The target is a YukD-family type VII secretion protein from Gemella: MNTEYIDISLDFRKYIDKVVDIRVPNNMTVKELLKIIVESYGLPLEIKNPSIRVENFNVMLTGFSFLYSSQYVRNGSLLVVEKL

The starting antibody Fv, with its heavy (HC) and light (LC) chains each numbered sequentially: VH: QVQLVQSGAEVKKPGSSVKVSCKASGGSFSSLAISWVRQAPGQGLEYLGWIETYFGDTKYNEKFKGRVTITADKSTSTAYMELSSLRSEDTAVYYCARGTKPIVIFDLPLDYWGQGTMVTVSS VL: DVVMTQSPLSLPVTLGQPASISCRSSQSLVDSDGNTLLYWFQQRPGQSPRRLIYKVSNRASGVPDRFSGSGSGTDFTLKISRVEAEDVGVYYCMQLSLDISTFGQGTKLEIK

All structures and binding effects described here are predicted by computation, and none has been measured.

The first candidate, HC I103N, is predicted to diminish binding sharply. In the starting design, this CDR-H3 isoleucine nestles among target I22, V24, M28, L33 and I36. With asparagine, the antibody cannot be placed reliably, probably because a polar amide suits that hydrophobic patch poorly. The starting design remains the current lead.

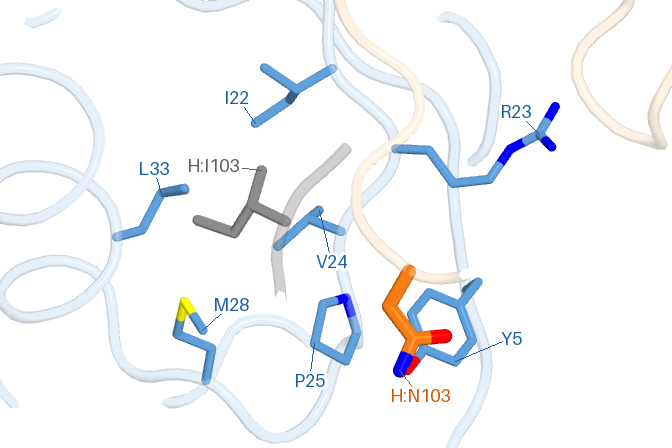
HC I103N laid onto the starting pose near target I22, V24, M28 and L33, with the old side chain gray, the new one orange and target residues blue. These views use one predicted model apiece and draw its polar contacts as dashes; the text counts only contacts that most of the models share.

LC L98Y, in CDR-L3, is predicted to be very harmful. The leucine rests against target Y5 and R23, whereas the tyrosine finds no lasting contact. Elsewhere, HC S30 loses its hydrogen bonds to target E39, and HC I103 leaves target L33. The larger ring may fit badly in this particular pose, and leucine stays.

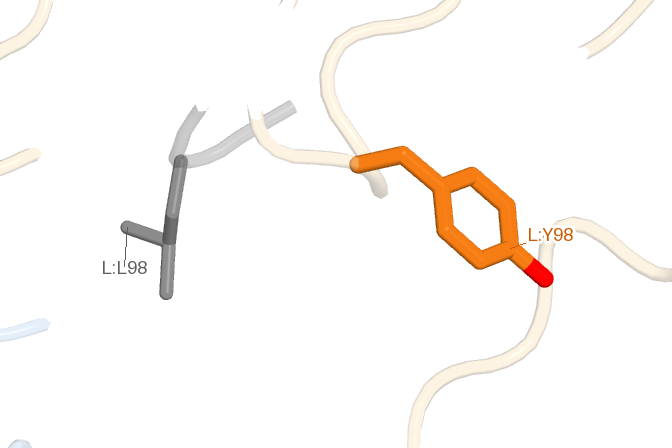
LC L98Y, with the old binder laid onto the new pose and no target residue close enough to draw.

HC S30P is predicted to boost binding. This CDR-H1 serine hydrogen-bonds to target E39 through its backbone and side chain, while proline makes no steady contact. However, HC S31 now meets target E39, HC L32 meets target S40, and HC K101 hydrogen-bonds to target Y5, although HC I103 loses target I22. Proline may act indirectly by reshaping the loop. This candidate becomes the current lead.

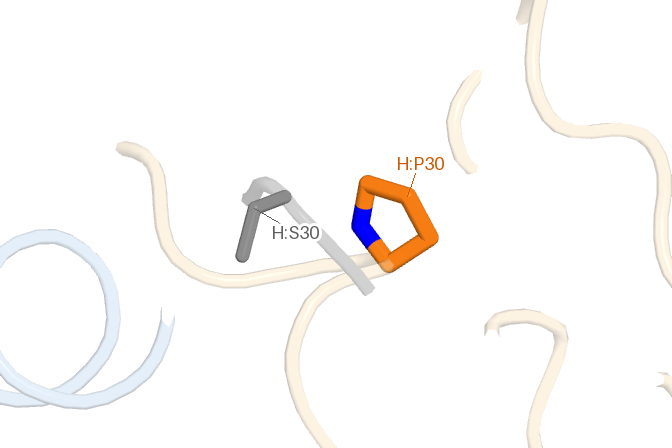
HC S30P, with the old binder overlaid on the new pose and no target residue in range.

Next comes HC K101G in CDR-H3, which is predicted to be helpful. Glycine gives up the lysine's hydrogen bond to target Y5, and its neighbors rearrange: HC P102 moves from target M28 to Y5, HC I103 moves from target V24 to P25, and HC F106 picks up target D7. HC S31 loses target E39. A more flexible backbone plausibly lets CDR-H3 settle more comfortably. The mutation is carried forward.

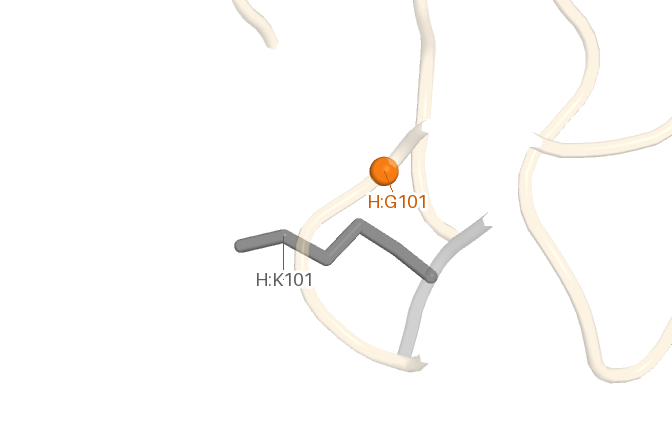
HC K101G, with the old binder laid onto the new pose and no target residue near enough to show.

The pair HC P30S/LC D33N is predicted to boost binding. The restored serine now hydrogen-bonds to target S40. In CDR-L1, the aspartate sits close to another negative charge, target D7; asparagine hydrogen-bonds to that residue instead and still lies against target D7 and N75. Meanwhile, LC D31 loses its salt bridge to target R23. Relief of charge repulsion is an attractive explanation, but neither mutation is tested alone in this background. Both enter the current lead.

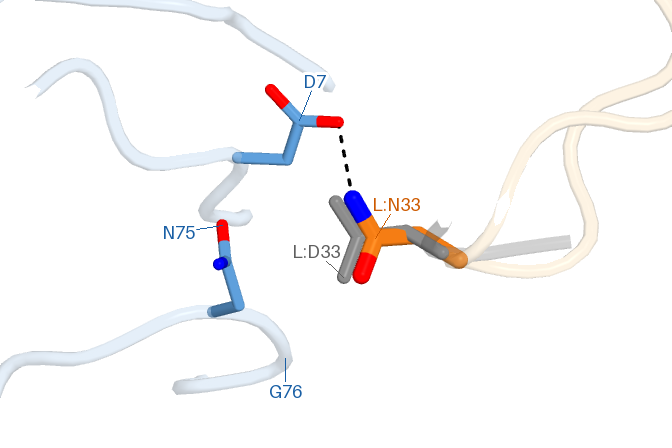
LC D33N beside target D7, N75 and G76.

HC I105L is predicted to diminish binding greatly. The CDR-H3 isoleucine touches target I22, I37 and Y41, and leucine keeps I22 and Y41 but misses I37. The hydrogen bond from HC S30 to target S40 and a salt bridge from LC K55 to target D21 also disappear. Since the two side chains differ only in branching, this pocket between strand and helix appears sensitive to shape. Isoleucine is kept.

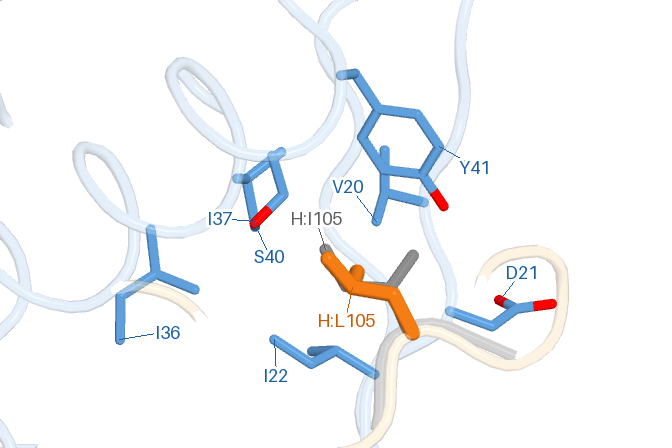
HC I105L among target I22, I36, I37, S40 and Y41.

In CDR-H2, HC F55H is predicted to be harmless. Phenylalanine lies against target T3 and P25, and the smaller, more polar histidine retains only P25. A flat ring against that proline may be all this position needs. The current lead is unchanged.

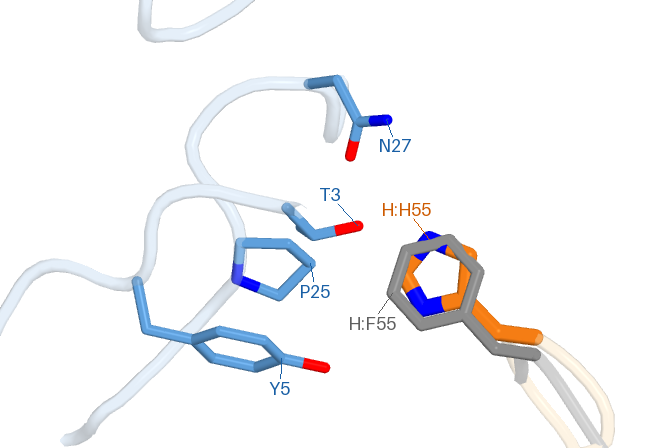
HC F55H near target T3, Y5, P25 and N27.

With LC D31T, predicted binding stays about the same. Threonine removes a CDR-L1 negative charge near target D7 and only grazes target D7 and R23. HC V104 gains packing against target R23 and HC I105 against target V20, but LC N33 loses its hydrogen bond to target D7. The gains and losses may cancel, and the mutation is not adopted.

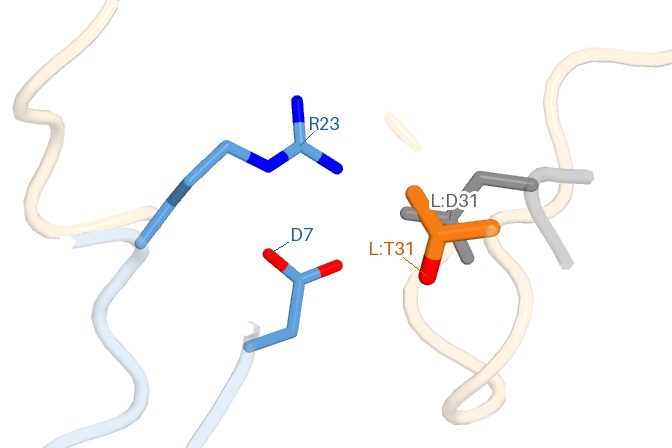
LC D31T alongside target D7 and R23.

HC R98S, at the base of CDR-H3, is predicted to be highly harmful. Arginine leans on target S40 and hydrogen-bonds to its backbone, while the much shorter serine has no stable contact. The pose shifts, and the backbone hydrogen bond between HC V104 and target R23 is lost. The arginine, which stays, seems to help set the orientation of the whole antibody.

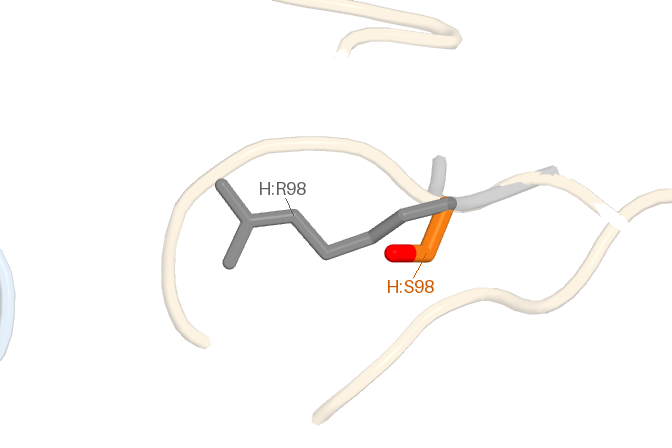
HC R98S, with the old binder superimposed on the new pose and no target residue within drawing distance.

Together, HC L32T/HC V104S are predicted to diminish binding severely. In the current lead, the CDR-H1 leucine touches target S40, and the CDR-H3 valine pairs its backbone with that of target R23. The double mutant yields no trustworthy pose. Smaller, polar side chains might weaken packing or loop structure, but the effect cannot be assigned to either mutation. Neither is kept.

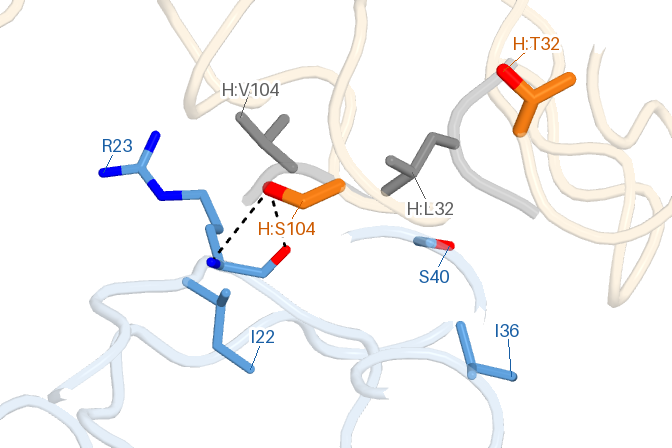
HC L32T/HC V104S with target I22, R23, I36 and S40.

HC V104D is predicted to be harmful. The backbone hydrogen bond to target R23 survives, yet the aspartate forms no salt bridge with that arginine. HC G101 and HC P102 gain backbone hydrogen bonds to target R23, while HC D107 ends up near the like charge of target D21. That repulsion may contribute, as may aspartate's weaker preference for an extended strand. Valine remains.

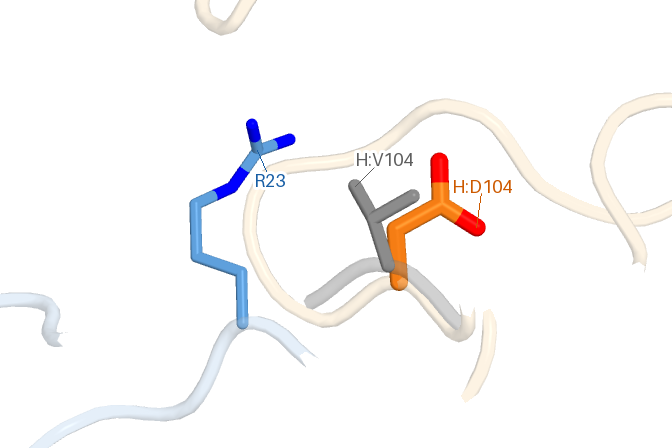
HC V104D next to target R23.

At the same position, HC V104A is predicted to diminish binding. Alanine preserves the backbone bond to target R23, so the contacts do not explain the drop. One inference that fits every replacement tried here is that beta-branched valine holds the loop in a strand-like shape. The current lead stands.

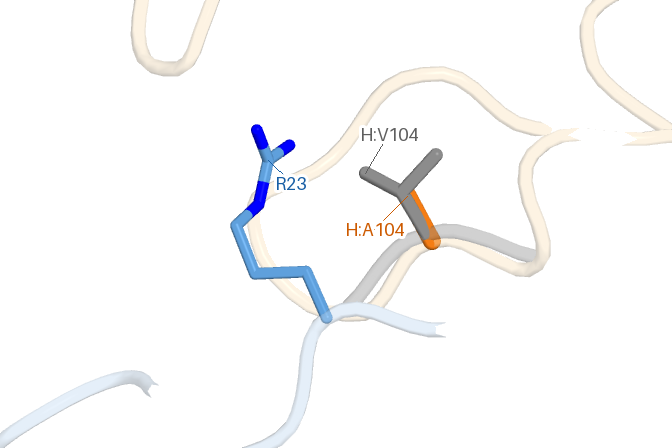
HC V104A next to target R23.

HC F106E is predicted to be very harmful. This CDR-H3 phenylalanine spreads across target D7, D21, I22 and R23 while its backbone pairs with target D21. Glutamate keeps the pairing but touches only D21, placing one negative charge beside another. Lost aromatic packing and added repulsion probably both matter, and the candidate is set aside.

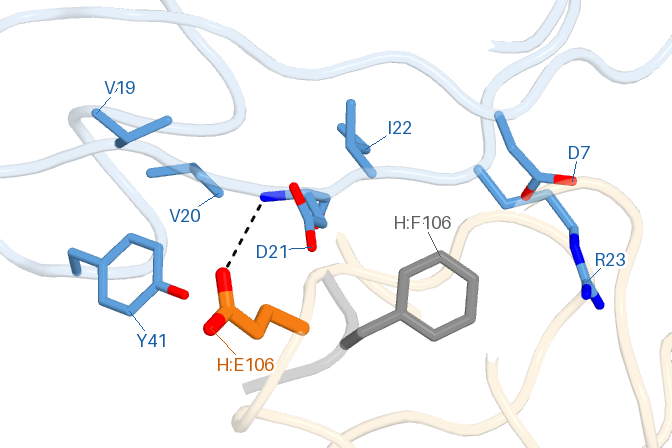
HC F106E with target residues including D7, D21, I22 and R23.

HC F55Y is predicted to leave binding essentially unchanged. Tyrosine keeps target P25, loses target T3 and adds a hydrogen bond to target N27, while HC S30 loses its bond to target S40. As with histidine, a ring against the proline seems sufficient. The current lead retains phenylalanine.

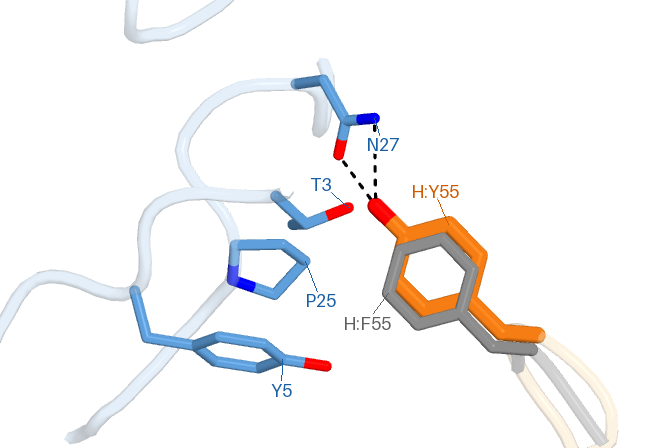
HC F55Y near target T3, Y5, P25 and N27.

The combination HC S28R/LC L98Y is predicted to be harmless, with no clear gain. In CDR-H1, serine and arginine alike only brush target E39. The LC tyrosine now rests on target R23, just as leucine does. Its contrast with the earlier LC L98Y candidate suggests that context matters, although the intervening mutations cannot be separated from any compensation by HC S28R. The pair is not carried forward.

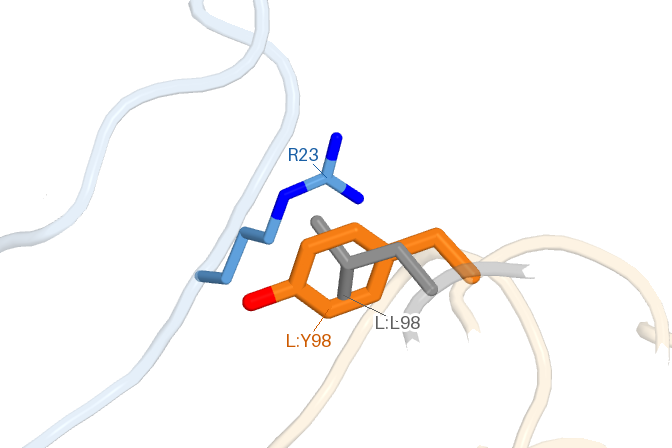
LC L98Y beside target R23.

The best design overall comes from the HC P30S/LC D33N candidate. Because HC S30 is restored, it differs from the start only by HC K101G/LC D33N, and it is predicted to bind far better, with a confidently modelled interface.

Its sequence is: VH: QVQLVQSGAEVKKPGSSVKVSCKASGGSFSSLAISWVRQAPGQGLEYLGWIETYFGDTKYNEKFKGRVTITADKSTSTAYMELSSLRSEDTAVYYCARGTGPIVIFDLPLDYWGQGTMVTVSS VL: DVVMTQSPLSLPVTLGQPASISCRSSQSLVDSNGNTLLYWFQQRPGQSPRRLIYKVSNRASGVPDRFSGSGSGTDFTLKISRVEAEDVGVYYCMQLSLDISTFGQGTKLEIK

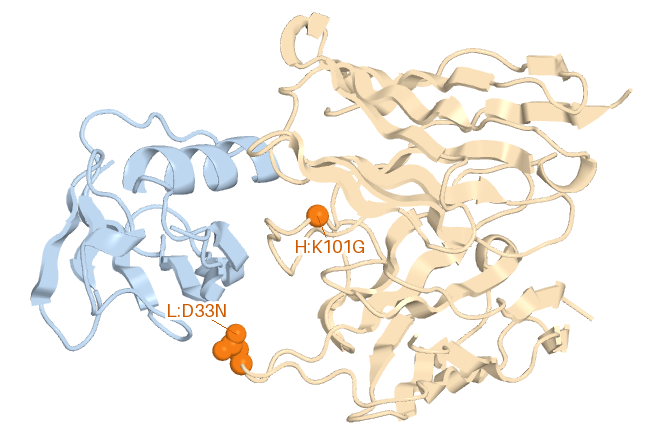
The whole final complex, with the target pale blue, the binder pale orange and the changes from the start, HC K101G/LC D33N, as orange spheres.

Against this target, the predictions favor a CDR-H3 that pairs backbone to backbone with the strand at target D21 and R23. That loop does best with valine at HC 104, isoleucine at HC 105 reaching target I22, I37 and Y41, and an aromatic ring at HC 106. It also prefers a hydrophobic residue at HC 103, glycine over lysine at HC 101, and arginine at HC 98 to hold target S40. Near target D7, the favored design has a neutral hydrogen-bonding side chain at LC 33. HC 55 accepts each aromatic ring tried, while leucine is the safer choice at LC 98.

The predictions argue against putting polar or acidic side chains in the hydrophobic stretch of CDR-H3, shortening HC R98 or HC V104, and assuming that leucine can stand in for isoleucine at HC 105.